# Substitutions in a minibinder against N(6)-L-threonylcarbamoyladenine synthase

Target, N(6)-L-threonylcarbamoyladenine synthase: MSLILHIDTATSVGSVCLSKDGQVLQTLVNDKQQDHAASMVLFVKDIMQQQGIAPADLDAIAVSAGPGSYTGLRVGVATAKGLCYTWEKPLIAVSTLQMMAQGILSRTQDVNALYCPMLDARRMEVYTAMYDASLNTTIAPHALILTPEAFAEQIAKHKIYFFGNGSDKWQQLMLPSDNAVFVTYTLNAADMVPLATAAFARKAFEDVAYFSPFYLKPFHSTMKK

Starting binder: MESSRRRRKIKRRLSEIVEELEEEMKASKNPQVRKFLFVLLQTFKEALEDPEEFDEEFEKALKELAKSMIEFFNDFDWEDDDD

A model of the two together, with the target as the first chain:
Amino acid sequence: MSLILHIDTATSVGSVCLSKDGQVLQTLVNDKQQDHAASMVLFVKDIMQQQGIAPADLDAIAVSAGPGSYTGLRVGVATAKGLCYTWEKPLIAVSTLQMMAQGILSRTQDVNALYCPMLDARRMEVYTAMYDASLNTTIAPHALILTPEAFAEQIAKHKIYFFGNGSDKWQQLMLPSDNAVFVTYTLNAADMVPLATAAFARKAFEDVAYFSPFYLKPFHSTMKK
Amino acid sequence: MESSRRRRKIKRRLSEIVEELEEEMKASKNPQVRKFLFVLLQTFKEALEDPEEFDEEFEKALKELAKSMIEFFNDFDWEDDDD
Repeated sequence: MSLILHIDTATSVGSVCLSKDGQVLQTLVNDKQQDHAASMVLFVKDIMQQQGIAPADLDAIAVSAGPGSYTGLRVGVATAKGLCYTWEKPLIAVSTLQMMAQGILSRTQDVNALYCPMLDARRMEVYTAMYDASLNTTIAPHALILTPEAFAEQIAKHKIYFFGNGSDKWQQLMLPSDNAVFVTYTLNAADMVPLATAAFARKAFEDVAYFSPFYLKPFHSTMKK
Repeated sequence: MESSRRRRKIKRRLSEIVEELEEEMKASKNPQVRKFLFVLLQTFKEALEDPEEFDEEFEKALKELAKSMIEFFNDFDWEDDDD
């Protein structure tokens, strides 16, 4: 039904995952903060050789499209677009924030909570969004200048998981609440598998020629007083 | 201010890499290398238009990607779908 190659290089941890019919066959992760481009190519090579697949066997290539590291996103997206163009395969883009939320939801299985991934965006800013347990977006992806009162209305009404490399500075700043649950998360391409599998089933493919990473720019110059 | 001198040096180095990759693309007999480099060159050219996001890490990463993917396509004997 679907054989999908997944690429994530949005942060300092890079990974490649192969899935078949929504099931992870193999994941390779580079948690060293160097050589992401070369290690990603080696991971694609190793997975295809070890799983005995050729380019013709793939149904799609999925990529973590951002937000995230500017260099990392360009490496991952350029690789995915290049492979799709070369092998004539459809491209699936997955929000990095939504991938993170999928990863935590899969582990908690808490259907009554909201999920709030946070990626560090320098100073007191994060890239963030908020998702319900069906991964519907309840607050769209954006750059946020953190204040103690951020998300106060949502925290008052809902249990919320906060995670990602931006969540530590949020934890130190926020007003205390029993509704805020902080969990550790490291990015992993396997966490996009349910999202990419669903996108494949819907034929939700990107235009390979025009697709660009999702860049969110921090508004440092607008931060005042 | 000083970032504009550094940015111009990085931009010059990236332009040299683009020229080298264009020559490699034109010279390659491997259709997969040519197709991949075509897309990768678009990424380099877009990066040259936004020099504030350049740094030495970006240059190194894209150069490593190009080298690694050329080797990848040249070294693997999957089923050919050319011809």

All structures and binding outcomes here are computed, and none has been tested experimentally.

## Round 1

The binder takes Asp50 to Ile, Phe58 to Asp, Glu64 to Asn and Leu65 to Trp. The old residues respectively graze target Tyr70, pack on Thr71 and Arg74, sit near like-charged Asp35, and touch Val75. Predicted effect on target engagement: greatly reduced relative to the starting design.

Trp65 reaches target Ala37, Ala78 and Thr79, but the pose shifts and contacts elsewhere break. Its bulk may be responsible.

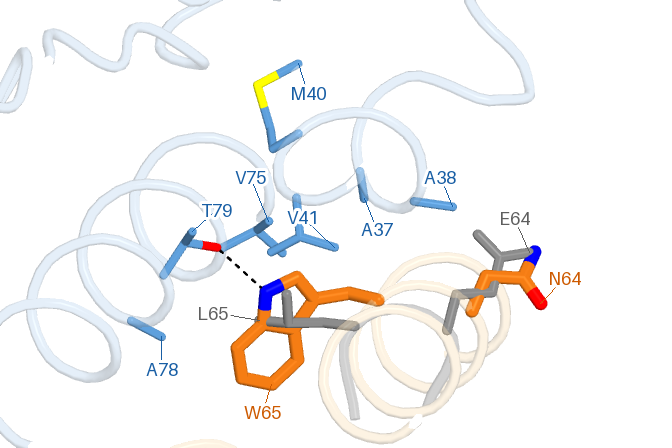
Leu65 to Trp and Glu64 to Asn near target Ala37, Val75 and Thr79, with old side chains gray, new ones orange and target residues blue. The close-ups each come from a single predicted structure, whose polar contacts are dashed; the discussion ignores those that don't recur across predictions.

## Round 2

The substitutions are Phe36 to Val, Phe58 to Thr, Ser68 to Pro and Phe76 to Leu. On the target, Phe36 touches Thr79, Gly82 and Thr86; Phe58, Thr71 and Arg74; Ser68, Val41; and Phe76, Lys45 and Gln49. The variant's predicted affinity is seemingly far below the incumbent's.

Thr58 hydrogen-bonds to target Thr71, but Val36 and Leu76 cover less surface, and proline may distort the third helix.

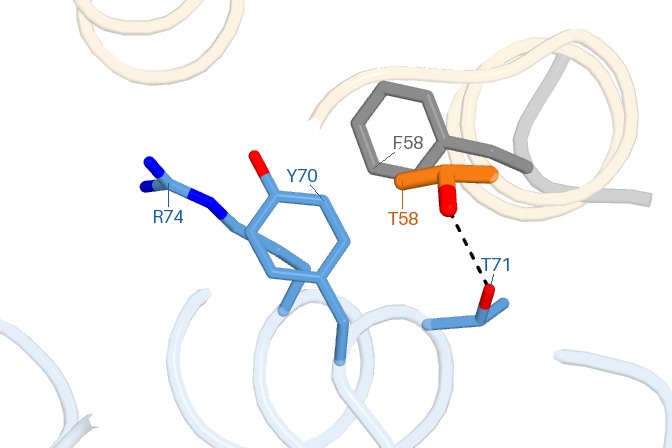
Phe58 to Thr beside target Tyr70, Thr71 and Arg74.

## Round 3

Phe36 to Tyr and Ser68 to Asp alter the residues lying against target Gly82 and Val41. Modelled binding underperforms the incumbent by a wide margin.

Tyr36 keeps only the Gly82 contact, and Asp68 sets a charge against target Ala38 and Val41. These largely nonpolar surfaces may poorly accommodate the added polarity.

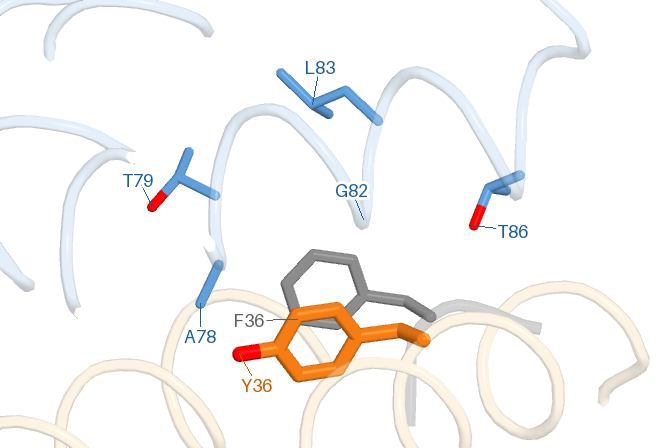
Phe36 to Tyr near target Thr79, Gly82 and Thr86.

## Round 4

Ala47 to Val enlarges a residue that grazes target Arg74, while Phe58 to Val shrinks one packed on Thr71 and Arg74. The computed call: better, and this becomes the incumbent.

Val47 packs on target Arg74, and Val58 on Tyr70 and Thr71. Binder Glu46 gains a salt bridge to Arg74, and binder Leu62 also settles against it. Removing the ring plausibly lets neighbors gather around the arginine.

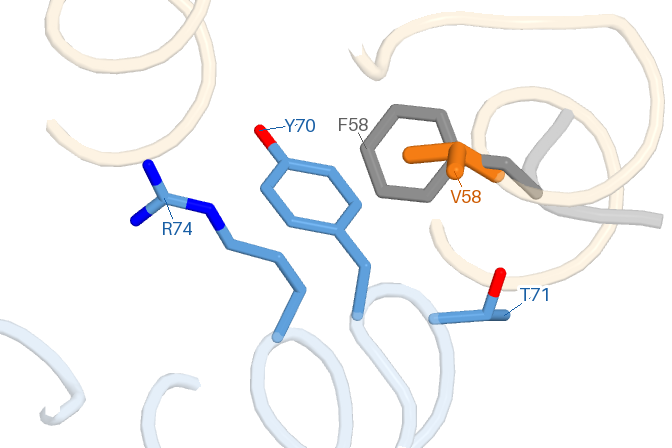
Phe58 to Val beside target Tyr70, Thr71 and Arg74.

## Round 5

Leu65 to Tyr replaces a contact with target Ala37, and Phe72 to Lys replaces the ring among target Val41, Val44, Lys45 and Trp87. With both, predicted binding would probably be severely compromised.

No reliable pose emerges. Lysine likely suits that hydrophobic patch poorly, particularly beside another lysine, and Tyr65 may add crowding.

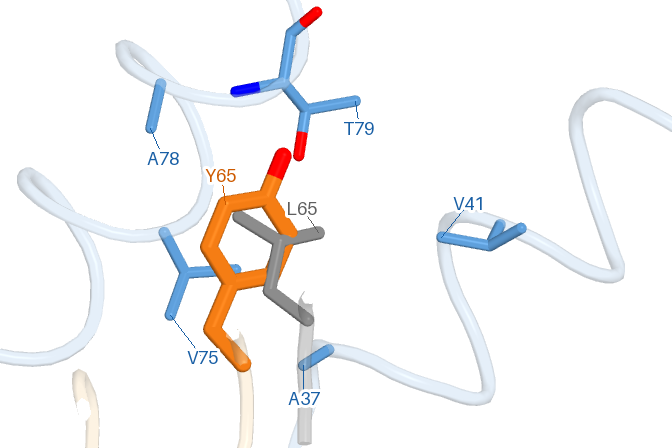
Leu65 to Tyr, overlaid on the earlier pose, near target Ala37, Val75 and Ala78.

## Round 6

The substitutions are Val47 to Ile, Asp50 to Glu, Val58 to Thr and Trp78 to Glu. The old residues respectively contact target Arg74, Lys217 (a salt bridge), Tyr70 with Thr71, and Met48 with Pro55. Predicted effect on engagement: improved, so all four carry forward.

Ile47 stays on target Arg74, and Thr58 adds a hydrogen bond to Thr71. Glu50 loses the salt bridge and Glu78 has no stable partner, but binder Asp75 now pairs with target Lys45. Credit cannot be assigned individually.

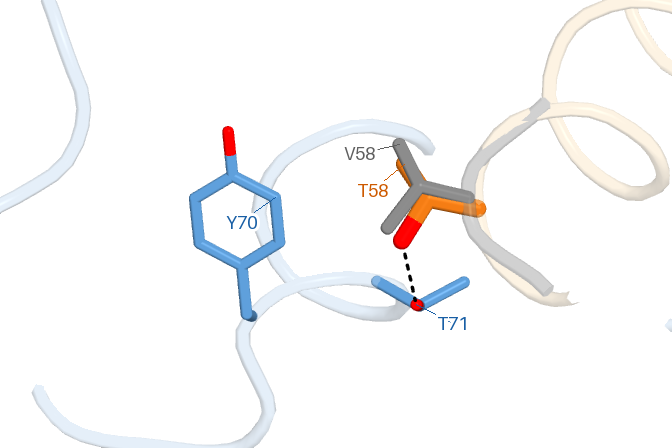
Val58 to Thr beside target Tyr70 and Thr71.

## Round 7

Phe36 to Gln and Ser68 to Tyr change the residues on target Gly82 and Val41. Predicted affinity appears lower than the incumbent's.

Gln36 hydrogen-bonds to target Gly82's backbone and to Thr86, while Tyr68 spreads over target Ala38, Ser39, Val41 and Leu42. Binder Glu64 loses its packing, but the contacts do not clearly explain the decline.

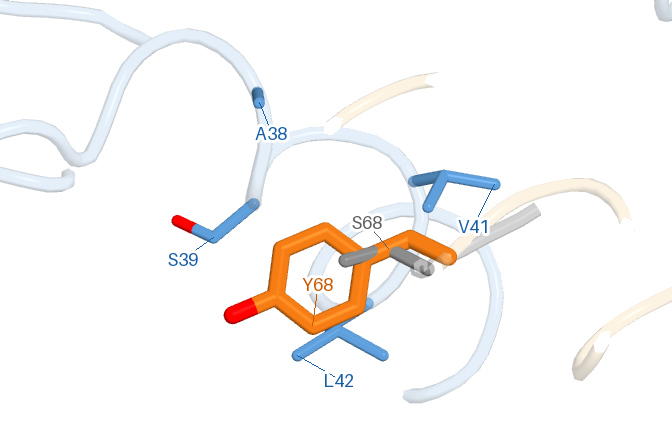
Ser68 to Tyr against target Ala38, Ser39, Val41 and Leu42.

## Round 8

This round makes Lys35 to Leu, Leu65 to Val, Met69 to Phe and Phe76 to Ser. On the target, Lys35 pairs with Glu88; Leu65 touches Ala37 and Ala78; Met69, Val41 and Leu83; and Phe76, Pro55. Modelled binding underperforms the incumbent.

Leu35 cannot form the salt bridge, Val65 and Phe69 partly change partners, and Ser76 loses contact. The missing charge pair and packing may both matter.

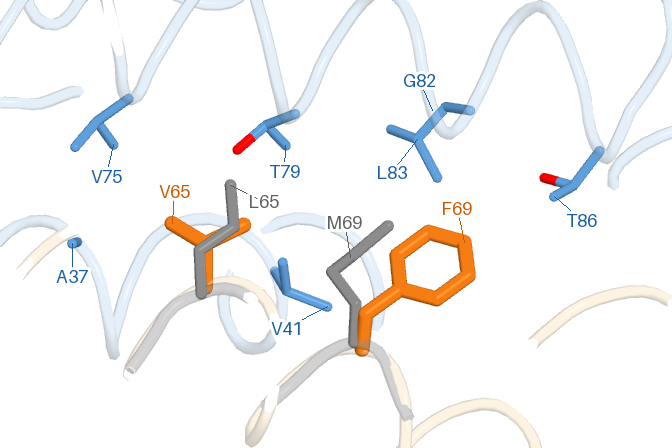
Leu65 to Val and Met69 to Phe near target Ala37, Val75 and Leu83.

## Round 9

Glu53 to Asn changes a loop residue on target Tyr70, and Asp75 to Glu lengthens the partner of target Lys45. The computed call: no real difference, so the incumbent stays.

Both contacts survive, suggesting that position 53 needs no charge and position 75 accepts either acid.

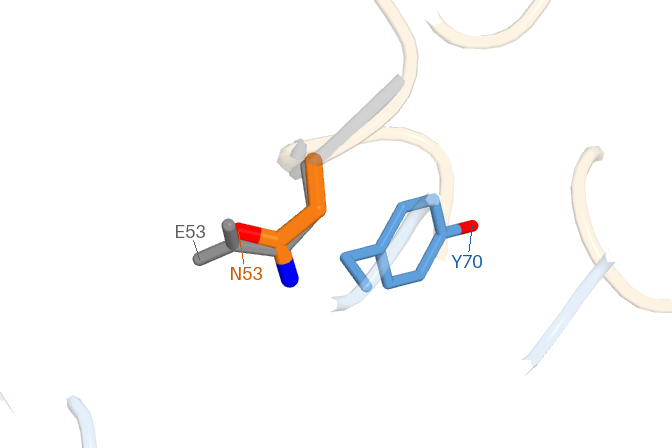
Glu53 to Asn beside target Tyr70.

## Round 10

Glu46 to Asp shortens a residue that pairs with target Arg74 and Lys81 and hydrogen-bonds to Ser212. Asp75 to Glu again alters the partner of target Lys45. Predicted binding would probably be about unchanged.

Asp46 keeps target Arg74 and Ser212, and Glu75 keeps Lys45. The Lys81 bridge seems dispensable.

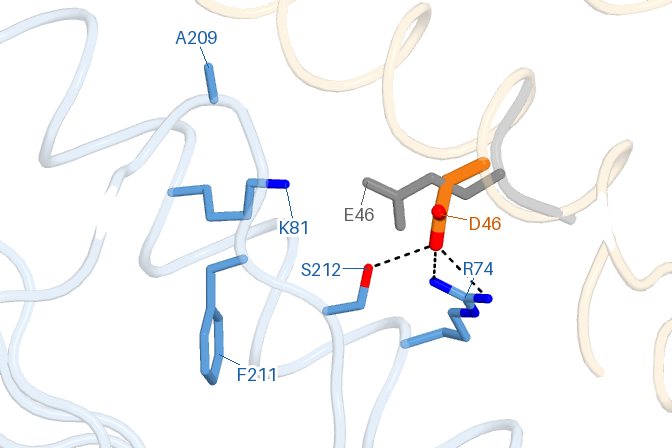
Glu46 to Asp near target Arg74, Lys81 and Ser212.

## Round 11

The substitutions are Phe38 to Asp, Glu50 to Ile, Glu57 to Asn and Ala61 to Val. The old residues respectively pack on target Tyr85, graze Tyr70, pack on Thr71, and skim Ala37, Thr71 and Val75. Predicted effect on engagement: sharply reduced.

The complex cannot be placed with confidence. Lost aromatic packing at 38 and crowding at 61 are possible causes.

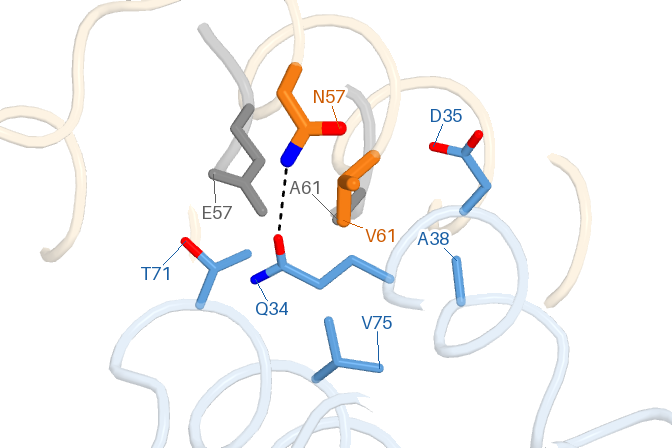
Ala61 to Val and Glu57 to Asn near target Asp35, Thr71 and Val75.

## Round 12

Glu46 to Arg reverses the charge facing target Arg74 and Lys81, and Glu50 to Tyr replaces a faint contact with target Tyr70. Modelled affinity seems lower than the incumbent's.

Arg46 still hydrogen-bonds to target Ser212 but loses both salt bridges, and Tyr50 finds no stable partner. A positive charge probably suits this basic patch poorly.

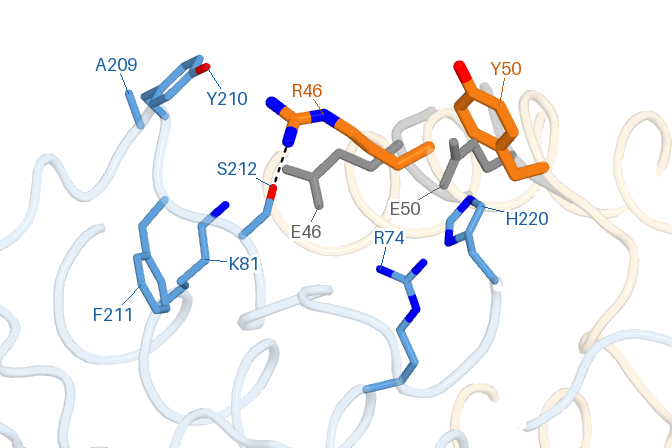
Glu46 to Arg and Glu50 to Tyr near target Arg74, Lys81 and Ser212.

## Round 13

Thr58 to Val removes the hydroxyl bonded to target Thr71. Glu64 to Ser removes an acid packed on target Asp35, Ala37 and Ala38. Predicted binding parallels the incumbent.

Val58 retains its packing, and Ser64 hydrogen-bonds to target Asp35. Either the changes offset each other or neither matters much.

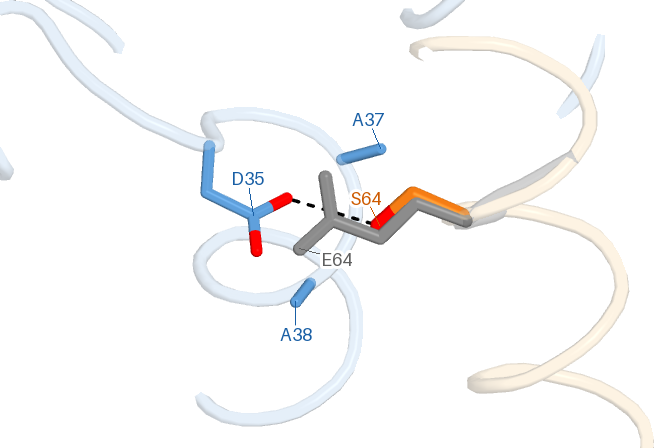
Glu64 to Ser beside target Asp35, Ala37 and Ala38.

## Round 14

The binder takes Phe38 to Tyr, Glu46 to Asp, Phe72 to Tyr and Phe73 to Glu. These positions respectively contact target Tyr85, the Arg74 patch, the Val41 patch, and Thr86 with Trp87. The computed call: essentially no difference.

Both tyrosines preserve most of the ring packing, Asp46 holds target Arg74, and Glu73 hydrogen-bonds to target Thr86. Position 73 apparently needs no ring.

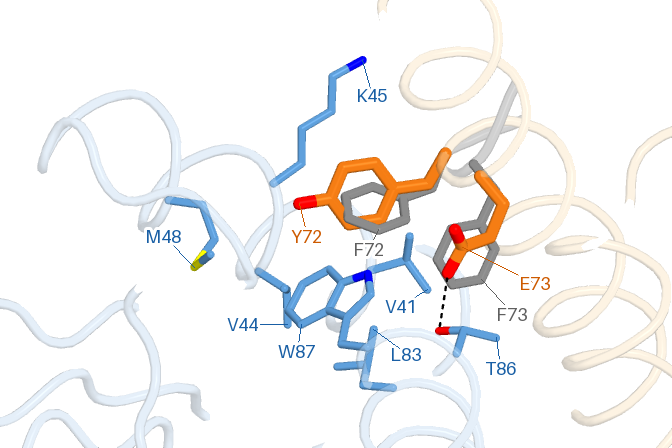
Phe72 to Tyr and Phe73 to Glu near target Val41, Thr86 and Trp87.

## Round 15

The substitutions are Val39 to Ile, Leu40 to Ser, Glu53 to Ser and Asp55 to Phe. Val39 packs on target Lys81, Gly82 and Tyr85; the others respectively graze target Ala78, pack on Tyr70 and graze Thr71. Predicted binding would probably be badly compromised.

Ile39 trades target Gly82 for Ala209, hinting at a tight space. Ser40 loses contact and may weaken the binder's core, while Ser53 and Phe55 only brush target Tyr70.

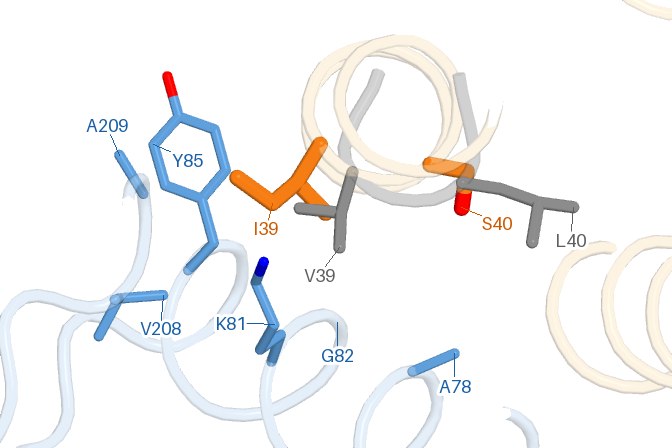
Val39 to Ile and Leu40 to Ser near target Lys81, Gly82 and Tyr85.

## Round 16

Ser3 to Pro lies outside the interface, while Gln32 to Leu changes a contact with target Thr86. Predicted effect on engagement: comparable to the incumbent.

Pro3 stays clear and Leu32 only brushes Thr86, suggesting that this edge contributes little.

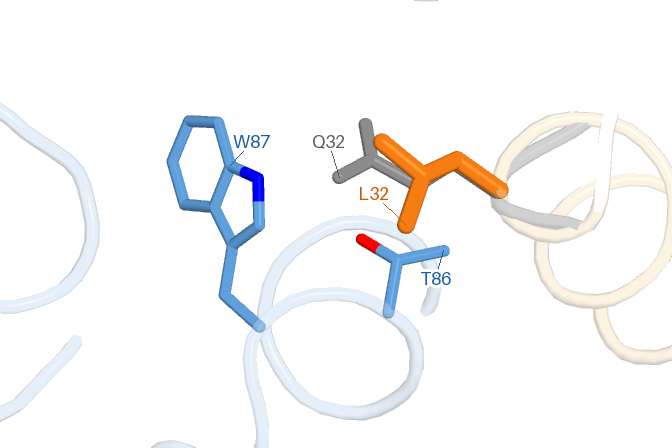
Gln32 to Leu near target Thr86 and Trp87.

## Round 17

This round makes Val39 to Thr, Leu62 to Ala, Glu64 to Met and Phe72 to Gln. The old residues respectively pack around target Gly82, Val75, Ala37 and Trp87. Predicted affinity appears far below the incumbent's.

No dependable pose results. Three hydrophobic contacts become smaller or more polar together, probably stripping too much packing.

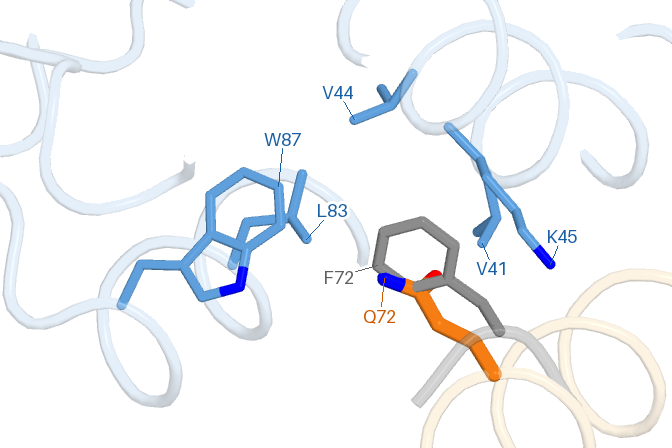
Phe72 to Gln among target Val41, Val44, Lys45 and Trp87.

## Round 18

The substitutions are Leu41 to Ile, Thr58 to Leu, Glu64 to Ser and Phe73 to Leu. Leu41 has no stable target contact; the others touch target Tyr70 with Thr71, Asp35, and Thr86 with Trp87. Modelled binding parallels the incumbent.

Leu58 reaches target Arg74 as binder Leu62 leaves it, Ser64 hydrogen-bonds to target Asp35, and Leu73 skims target Trp87. Gains and losses may balance.

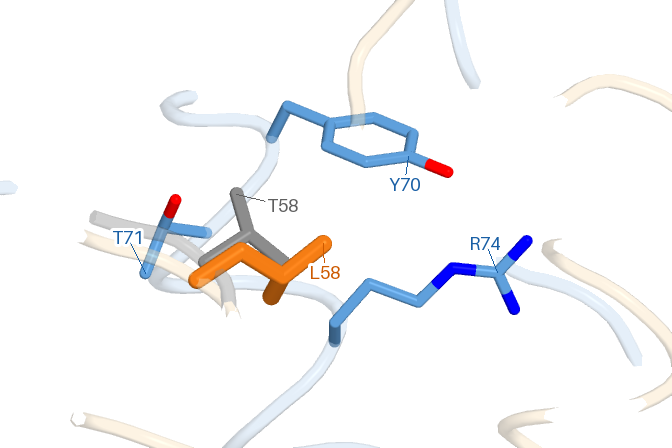
Thr58 to Leu beside target Tyr70, Thr71 and Arg74.

## What this target wants

The best predicted design comes from round 6 and carries Ala47 to Ile, Asp50 to Glu, Phe58 to Thr and Trp78 to Glu.

Final binder: MESSRRRRKIKRRLSEIVEELEEEMKASKNPQVRKFLFVLLQTFKEILEEPEEFDEETEKALKELAKSMIEFFNDFDEEDDDD

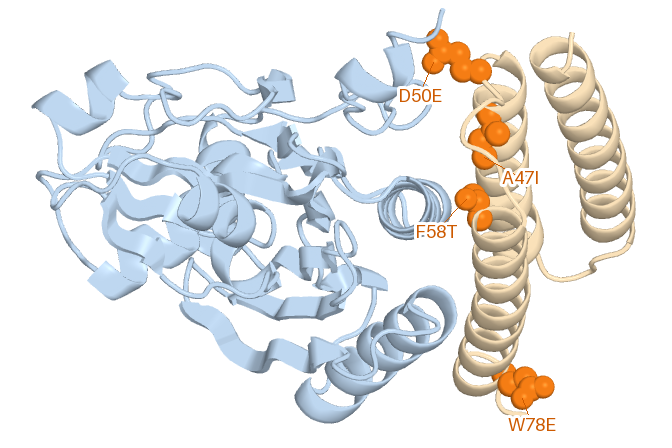
The final complex, with the target pale blue, the binder pale orange and side chains differing from the start as orange spheres.

Every round combines substitutions, so single-position preferences are inferred. The predictions favor hydrophobic packing from the binder's second and third helices: Phe36 and Val39 over target Gly82, an aromatic at 38 on target Tyr85, Leu62 on target Val75, Leu65 on target Ala37 and Ala78, Met69 on target Leu83, and Phe or Tyr at 72 between target Val41 and Trp87.

Around target Arg74, they favor an acid at binder position 46, Val or Ile at 47, and Thr, Val or Leu at 58. Salt bridges from binder Lys35 to target Glu88, and from an acid at 75 to target Lys45, appear worth keeping. Binder positions 32, 64 and 73 tolerate change.

The predictions disfavor a positive charge at 46, a nonaromatic polar residue at 72, large rings at 65, and replacing Phe36 and Ser68 together.